User: The target is ribosome hibernation promoting factor from a Nitrospinota bacterium, and the binder is a 70-residue minibinder.
Target sequence: MQLHIHGRKVEVTPALKDYALQKALVVRKFLDLNIRANITLSVDKFRQIAEVTVTGNGVNMHGKEESEDMYASIDLVMDKIVTQAKKYKEKHKEHDHVRGSEISPDLSVTEEL
Starting binder sequence: NEEEEETAEDRELLTVMRRIVAYLRRVPDDPELREIGLQFLRSLMARVSPGNRRLRRRFERAIERYENNQ

This is the structural model for those sequences.
Amino acid sequence: MQLHIHGRKVEVTPALKDYALQKALVVRKFLDLNIRANITLSVDKFRQIAEVTVTGNGVNMHGKEESEDMYASIDLVMDKIVTQAKKYKEKHKEHDHVRGSEISPDLSVTEEL
Amino acid sequence: NEEEEETAEDRELLTVMRRIVAYLRRVPDDPELREIGLQFLRSLMARVSPGNRRLRRRFERAIERYENNQ
Repeated sequence: MQLHIHGRKVEVTPALKDYALQKALVVRKFLDLNIRANITLSVDKFRQIAEVTVTGNGVNMHGKEESEDMYASIDLVMDKIVTQAKKYKEKHKEHDHVRGSEISPDLSVTEEL
Repeated sequence: NEEEEETAEDRELLTVMRRIVAYLRRVPDDPELREIGLQFLRSLMARVSPGNRRLRRRFERAIERYENNQ
């Protein structure tokens, strides 16, 4: 899995990074694919915005959620992605076959403050 | 009411711990999903300030609770 986290006017603390990573690993578990996940964390006034795009071998999923709490926004958007992943899994009858680096994905973090 | 004088990181770690615990409560029937949550709890606990024994103990109890669910 490749994971990119982009912070726009948002400091991506180690704890925030780890939380986003944990949620992305859950998504990979349901998809059983080698995926690329792009997570953009931003703020507009009081809105804490989390946007996610997941791509990989025939998969293209997207979600965007906001709330007053960035961790809650990540929860909301990733629940959307998990719902899409479950729907994809039902349609394609594939099993979880992803092995190897289960928790050690390629991770990059950028910030634009 | 704030907790004891803690670093800003310690307060954020408590917030994340509570969310991972909520995740673990929802996935008890999948060992792989449970292990994902447990590994993150262990990683976050390693970041707790050395002097914050109260927070470290909360992490330890959360980990024990879900490790012994087999």
The structures here are computed models, and every effect on binding is an estimate from them that no experiment has tested. Step 1 makes F40L, in the binder's helix 2. What does it do?

Expert: F40L is predicted to strengthen binding, so it joins the baseline. Phe40 lies against the target's Asp18, Leu21, Gln22 and Leu25. Leu40 keeps Asp18 and Gln22, gives up the two leucines and picks up Tyr19. Nearby, the binder's Ile36 gains contact with Gln22 and Val26. A plausible reason is that the smaller leucine leaves Ile36 more room to settle against the target.

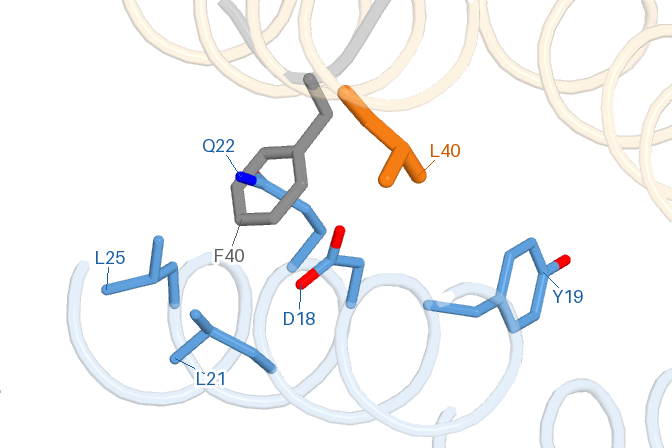
Old side chain in gray, new one in orange and target residues in blue: F40L, near target Asp18, Tyr19, Leu21, Gln22 and Leu25. Throughout, dashed lines are the polar contacts of just the one model drawn; some don't hold up in repeat predictions, and the text doesn't count them.

User: Step 2 puts four mutations on that baseline: E12K + V16W + R19F in helix 1, and L33V in helix 2. How does the set fare?

Expert: For E12K + V16W + R19F + L33V, predicted affinity falls sharply, and the baseline stays as it was. In the baseline, Glu12 hydrogen-bonds to the target's Thr13 and Tyr71, Val16 touches Tyr19 and Tyr71, and Arg19 forms salt bridges with Asp69 and Asp75. Leu33 covers Val26, Lys29 and Phe30. The variant's model is too uncertain to show what replaces these contacts. Losing two charged side chains may well hurt, but the set can't say which mutation matters most.

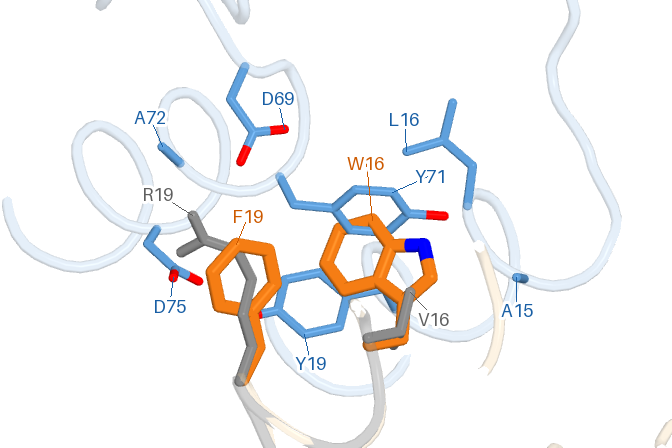
R19F + V16W, with the variant laid onto the earlier design's pose, near target Ala15, Leu16, Tyr19, Asp69, Tyr71, Ala72 and Asp75.

User: Step 3 tests L33V by itself. What happens?

Expert: L33V alone makes a far poorer predicted binder, so Leu33 stays. Leu33 rests on the target's Val26, Lys29 and Phe30, whereas Val33 reaches only Lys29. The likely reason is size: valine is shorter than leucine and leaves the nonpolar Val26 and Phe30 without their partner.

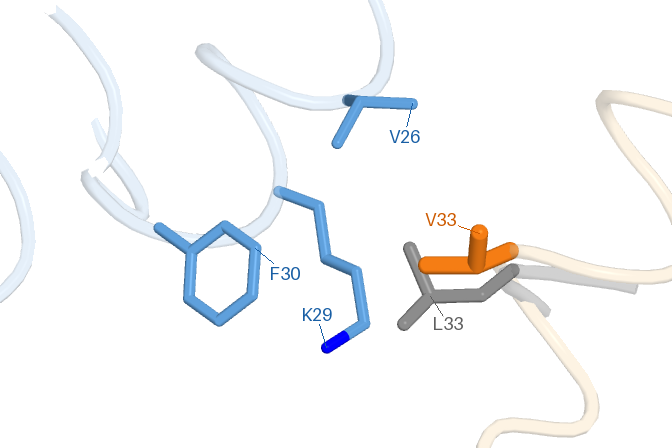
L33V, near target Val26, Lys29 and Phe30.

User: Step 4 goes back to helix 1 with V16L alone. Does the extra bulk matter?

Expert: It does: V16L is predicted to weaken binding greatly, and the baseline keeps Val16. Taken by itself, the new side chain looks well placed, since Leu16 holds on to Tyr19 and Tyr71 and adds Ala15. Its neighbors lose a little, though. Glu12 no longer rests on Thr13, and Arg19 no longer rests on Ala72. Those small losses may contribute, but they hardly account for so large a drop.

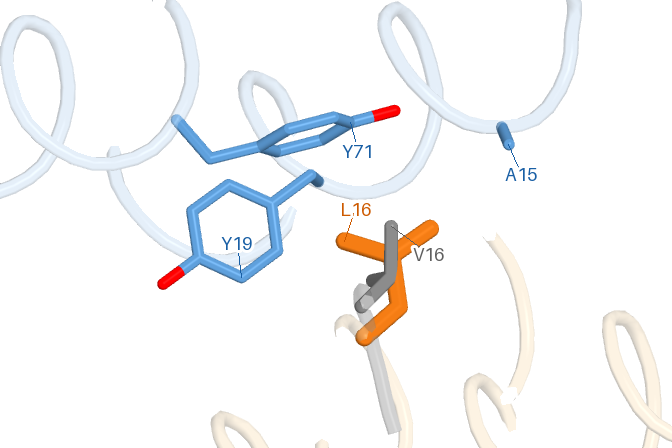
V16L, near target Ala15, Tyr19 and Tyr71.

User: Step 5 is E32N, at the binder's helix 2 position facing the target's Lys29. What is the effect?

Expert: With E32N, predicted affinity is much lower, and Glu32 is kept. Both Glu32 and Asn32 lie against Lys29, so the contact survives in outline. What changes is charge. Glutamate is negative and can attract the positive lysine, while asparagine is neutral, which is the probable reason for the loss.

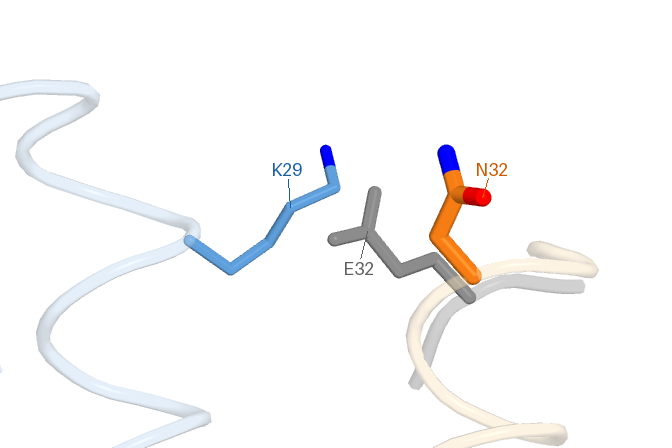
E32N, near target Lys29.

User: Step 6 pairs E9W, in helix 1, with E32D, which keeps the negative charge at 32. Where does that land?

Expert: E9W + E32D is a far poorer predicted binder than the baseline, which is unchanged. Glu9 sits at the edge, only grazing the target's Pro14, while Glu32 lies on Lys29. No trustworthy pose emerges for the pair, so its new contacts can't be read. Aspartate is shorter than glutamate and tryptophan is much bulkier than Glu9; either could be at fault, and nothing here separates them.

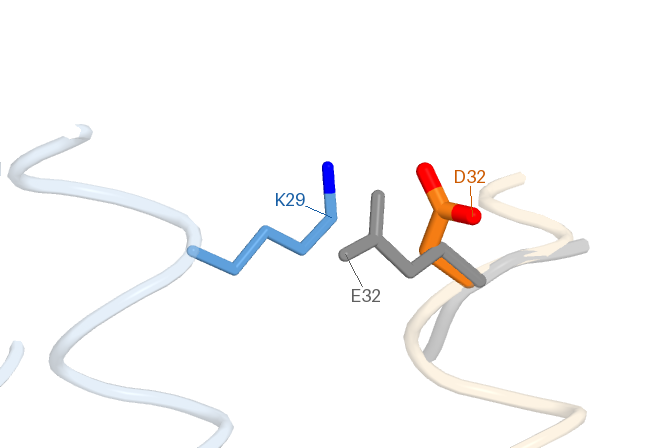
E32D, with the variant laid onto the earlier design's pose, near target Lys29.

User: Step 7 makes E9Y + D30N, the second one in the loop between helices 1 and 2. What is predicted?

Expert: Predicted binding is heavily reduced by E9Y + D30N, and neither mutation is carried forward. Asp30 has a salt bridge with the target's Lys29, the same lysine that Glu32 meets, while Glu9 has only its slight touch on Pro14. The model of the variant is unsettled. Asparagine has no charge to offer Lys29, which may explain part of the loss, though Tyr9 arrives at the same time and could share the blame.

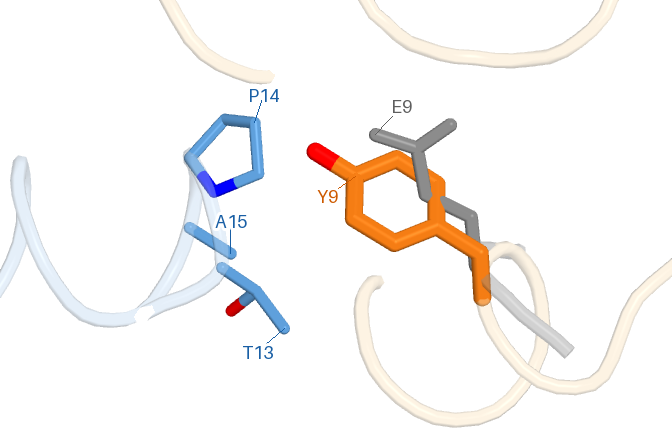
E9Y, with the variant laid onto the earlier design's pose, near target Thr13, Pro14 and Ala15.

User: Step 8 combines E9I + V16W in helix 1 with L40Y + R47M in helix 2. How does it compare?

Expert: E9I + V16W + L40Y + R47M is predicted to bind far more weakly, so the baseline stands. Three of the four positions have real contacts to lose: Val16 on Tyr19 and Tyr71, Leu40 on Asp18, Tyr19 and Gln22, and Arg47 on Pro14. The predicted complex is too ill-defined to show what takes their place. Two large aromatic side chains may crowd the surface, but with four mutations at once that remains a guess.

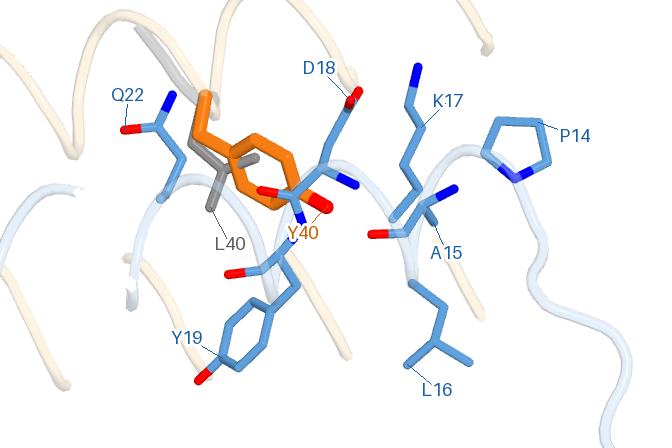
L40Y, with the variant laid onto the earlier design's pose, near target Pro14, Ala15, Leu16, Lys17, Asp18, Tyr19 and Gln22.

User: Step 9 is another foursome: E12K + V16A in helix 1 and I36L + L40T in helix 2. Does it hold together?

Expert: It gives a readable model, but E12K + V16A + I36L + L40T is still a poorer predicted binder, and the baseline remains. The binder shifts on the target. Lys12 gives up Glu12's hydrogen bonds to Thr13 and Tyr71, bonding instead to the backbone of Glu68 and lying on Asp69. Ala16 still touches Tyr19 and Tyr71, Leu36 trades Val26 for Leu21, and Thr40 bonds to the backbone of Asp18. Arg19 loses its salt bridge with Asp69. One likely cost is that Lys12 puts a second positive charge near Asp69, in competition with Arg19.

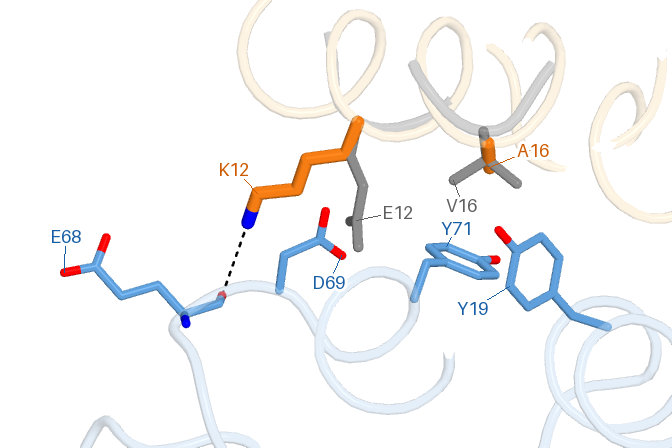
E12K + V16A, with the old binder laid onto the new pose, near target Tyr19, Glu68, Asp69 and Tyr71.

User: Step 10 makes Q39M + L40F, which returns position 40 to its starting residue. What changes?

Expert: Very little: predicted binding is essentially unchanged with Q39M + L40F, so the baseline keeps Gln39 and Leu40. Gln39 has no lasting contact with the target, and Met39 only brushes Leu25. Phe40 recovers Leu21 and Leu25 but leaves Tyr19, and Ile36 loses Gln22. These gains and losses may roughly cancel. Whether Met39 makes up for the return of phenylalanine can't be told from the pair.

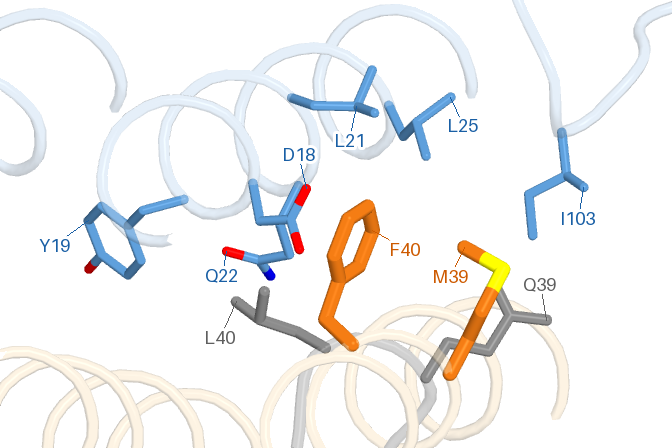
L40F + Q39M, near target Asp18, Tyr19, Leu21, Gln22, Leu25 and Ile103.

User: Step 11 is L13Q, in helix 1. Is that position sensitive?

Expert: Somewhat. L13Q is predicted to weaken binding, though not as drastically as many of the changes so far, and Leu13 stays. Leucine and glutamine both make only a faint contact with the target's Ala15, so the contact list doesn't explain the drop. One possibility is that a polar side chain is less at ease than a nonpolar one beside alanine.

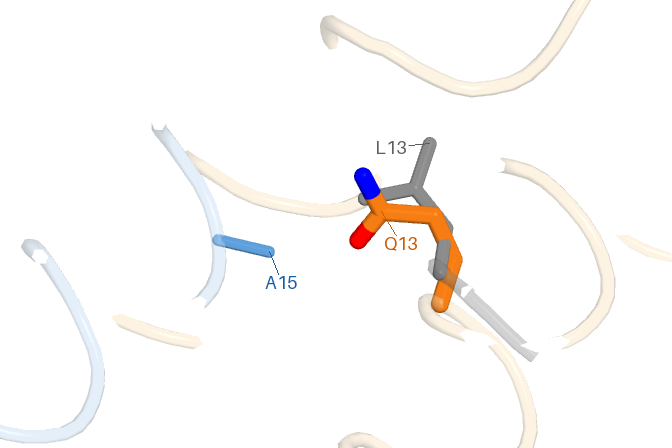
L13Q, near target Ala15.

User: Step 12 joins D30K in the loop to R47V in helix 2. What is the result?

Expert: Predicted affinity drops steeply with D30K + R47V, and both original residues are retained. Asp30 pairs with the target's Lys29, and Arg47 lies on Pro14. The variant's pose can't be trusted in detail, but Lys30 would set positive against positive at Lys29, a likely source of trouble. How much R47V adds is unknown.

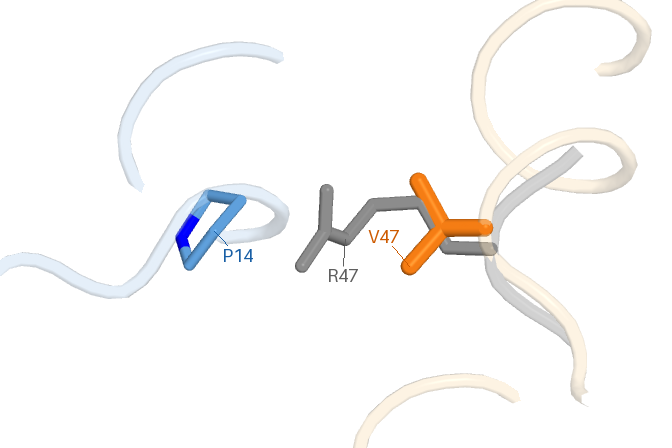
R47V, with the variant laid onto the earlier design's pose, near target Pro14.

User: Step 13 is S43K, in helix 2. Ser43 hydrogen-bonds to the target's Asp18. What does lysine do there?

Expert: S43K is a better predicted binder, and the baseline now carries F40L and S43K. Lys43 replaces the serine's hydrogen bond with a salt bridge to Asp18 and also lies against that residue. Opposite charges probably account for the gain: a positive side chain suits an aspartate better than a small neutral one.

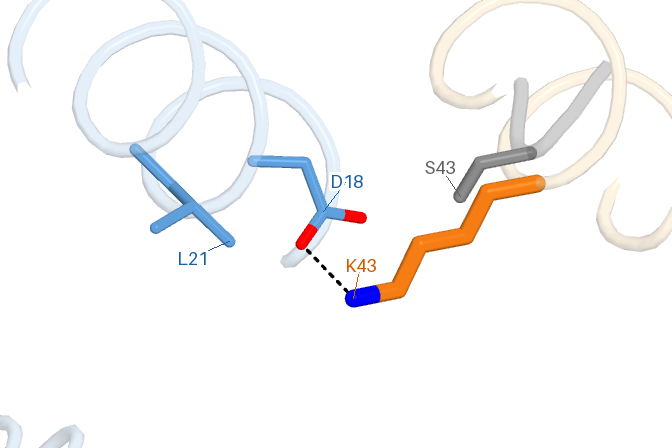
S43K, near target Asp18 and Leu21.

User: Step 14 brings V16L onto this new baseline together with R47H. How do they do?

Expert: V16L + R47H is predicted to reduce binding by a wide margin, so Val16 and Arg47 remain. The new side chains make contacts of their own: Leu16 adds Ala15 to Tyr19 and Tyr71, and His47 keeps Pro14 and hydrogen-bonds to Asp18. Around them, Glu12 loses its packing on Thr13 and Ala15, and Lys43 loses its salt bridge with Asp18. Histidine and lysine may be competing for the same aspartate.

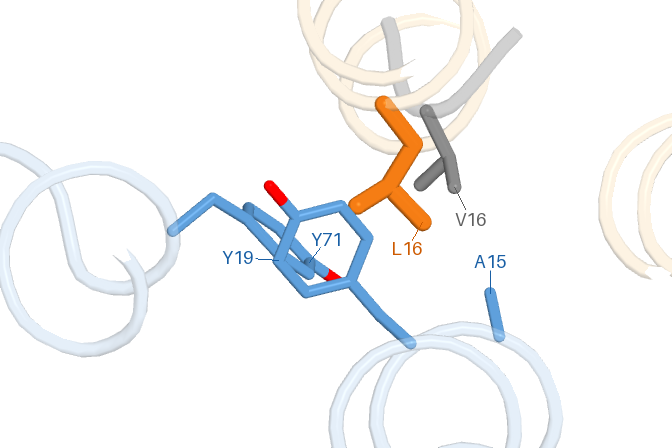
V16L, near target Ala15, Tyr19 and Tyr71.

User: Step 15 takes V16L alone on the same baseline. What is its share?

Expert: V16L by itself is again a much poorer predicted binder, and Val16 stays. Leu16 gains Ala15 as before, while Glu12 loses its packing on Thr13 and Ala15. The larger side chain may be disturbing Glu12, although the contacts still look too similar to explain the size of the fall.

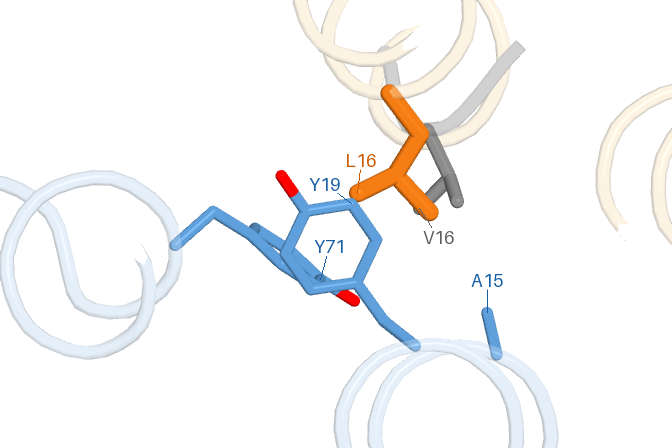
V16L, near target Ala15, Tyr19 and Tyr71.

User: And step 16, R47H alone?

Expert: R47H alone also lowers predicted affinity greatly, leaving the baseline as it was. Arg47 and His47 both rest on the target's Pro14, and here the histidine makes no hydrogen bond to Asp18. Nothing in the contacts accounts for such a large loss.

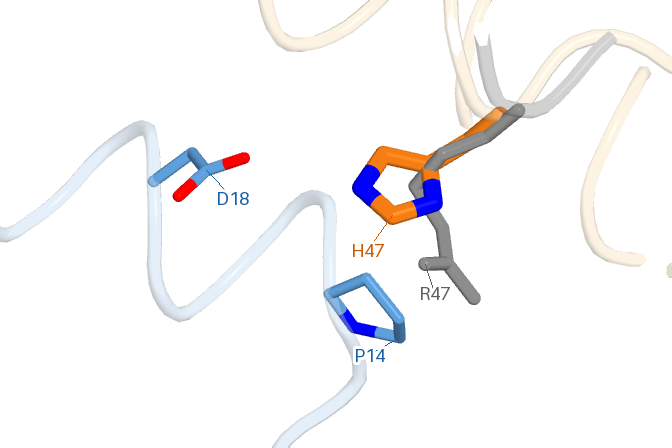
R47H, near target Pro14 and Asp18.

User: Step 17 makes V16L + R47H together with two more mutations: I20T in helix 1 and E67A in helix 3. What does the set of four do?

Expert: Predicted affinity rises with V16L + I20T + R47H + E67A, and all four join F40L and S43K in the baseline. Leu16 touches Ala15, Tyr19 and Tyr71. His47 lies on Pro14 and Ala15 and hydrogen-bonds to Asp18, and Ile36's backbone gains a hydrogen bond to Gln22. There are losses too: Glu12 leaves Ala15, Glu32 leaves Lys29 and Leu40 leaves Asp18. Thr20 barely meets Tyr19, and residue 67 has no steady contact before or after. V16L + R47H does badly without I20T and E67A, so the benefit depends on at least one of those two, but the contacts don't show how.

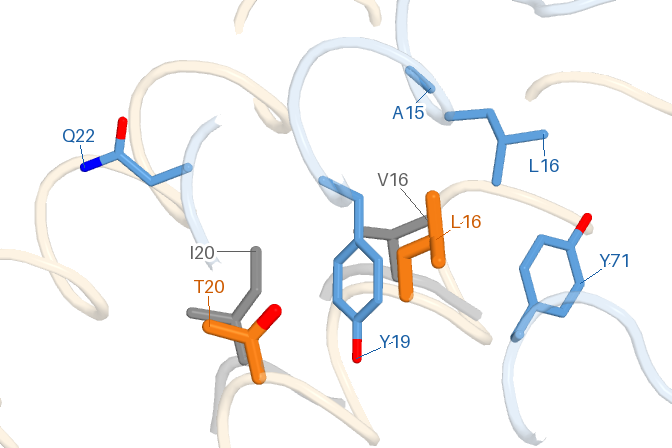
V16L + I20T, near target Ala15, Leu16, Tyr19, Gln22 and Tyr71.

User: Step 18 changes L13I + L16K + R19Y in helix 1 and H47F in helix 2. How does this set fare?

Expert: L13I + L16K + R19Y + H47F is predicted to weaken binding severely, and none of it is kept. Much is at stake: Leu13 on Ala15, Leu16 on Ala15 and both tyrosines, Arg19 with its salt bridges to Asp69 and Asp75, and His47 with its bond to Asp18. The new arrangement is not modeled with confidence. Tyrosine can't supply arginine's positive charge, a likely part of the loss, but the four effects can't be separated.

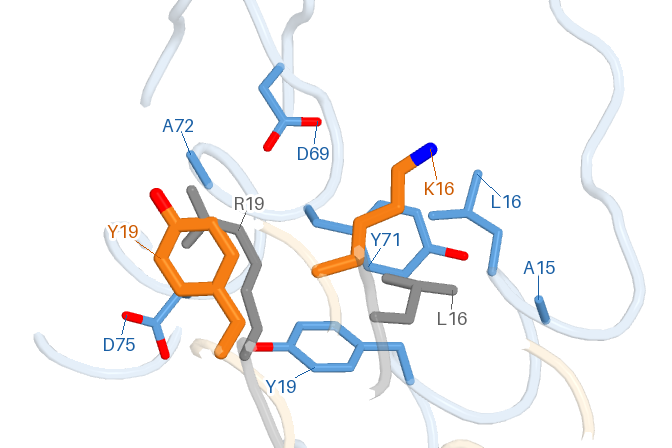
R19Y + L16K, near target Ala15, Leu16, Tyr19, Asp69, Tyr71, Ala72 and Asp75.

User: Step 19 makes L13A + Y23W, both in helix 1. What is predicted?

Expert: L13A + Y23W is predicted to improve binding, and both mutations enter the baseline. Ala13 gives up Leu13's contact with the target's Ala15, but Glu12 now rests on that alanine. The binder's Trp23 keeps Tyr23's contact with Val26 and adds the target's Lys23. The broader aromatic surface of tryptophan may help, though the pair doesn't show how the gain is divided.

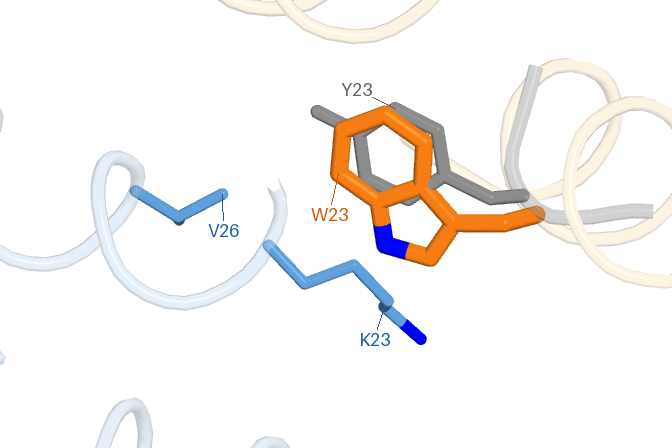
Y23W, near target Lys23 and Val26.

User: Which design comes out best overall, and what does it carry?

Expert: The step 19 design does, and it is predicted to bind far more strongly than the starting one. It carries L13A, V16L, I20T, Y23W, F40L, S43K, R47H and E67A.
Best binder sequence: NEEEEETAEDREALTLMRRTVAWLRRVPDDPELREIGLQLLRKLMAHVSPGNRRLRRRFERAIERYANNQ

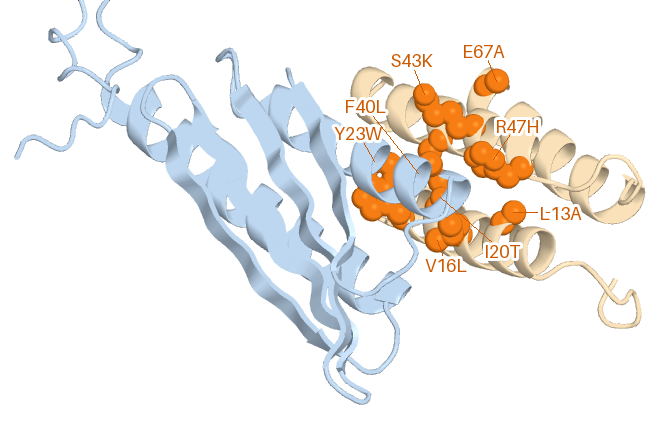
The whole complex, with the target in pale blue, the binder in pale orange and the side chains that differ from the start as orange spheres.

User: So what does this target want from a binder?

Expert: The predictions favor two binder helices that match the target's charges and cover its nonpolar patches. On helix 1, Glu12 bonds to Thr13 and Tyr71, and Arg19 pairs with Asp69 and Asp75. Every set that replaces either one does worse, though neither is tested alone. Position 16 favors a nonpolar side chain against Tyr19 and Tyr71, but leucine pays off only in the set with I20T, R47H and E67A. Position 13 seems to prefer a nonpolar residue to glutamine, and alanine is acceptable alongside Trp23, which covers Val26 and Lys23.

Near Lys29, negative charge is favored. Glu32 is clearly better than asparagine, and Asp30 looks worth keeping, though it is changed only in pairs. On helix 2, Leu33 should keep its full length over Val26, and Ile36 and Leu40 supply nonpolar cover around Gln22. Leucine at 40 beats phenylalanine in the starting design, but the two come out level when Met39 accompanies the phenylalanine. Lys43 suits Asp18. His47 can also bond there, but it is favorable only within the step 17 set.

What to avoid is trimming Leu33, neutralizing Glu32 or, probably, placing positive charge beside Lys29. It is also unwise to judge a mutation by its own contacts alone: V16L gains a contact each time it is tried by itself, and is still predicted to bind far worse.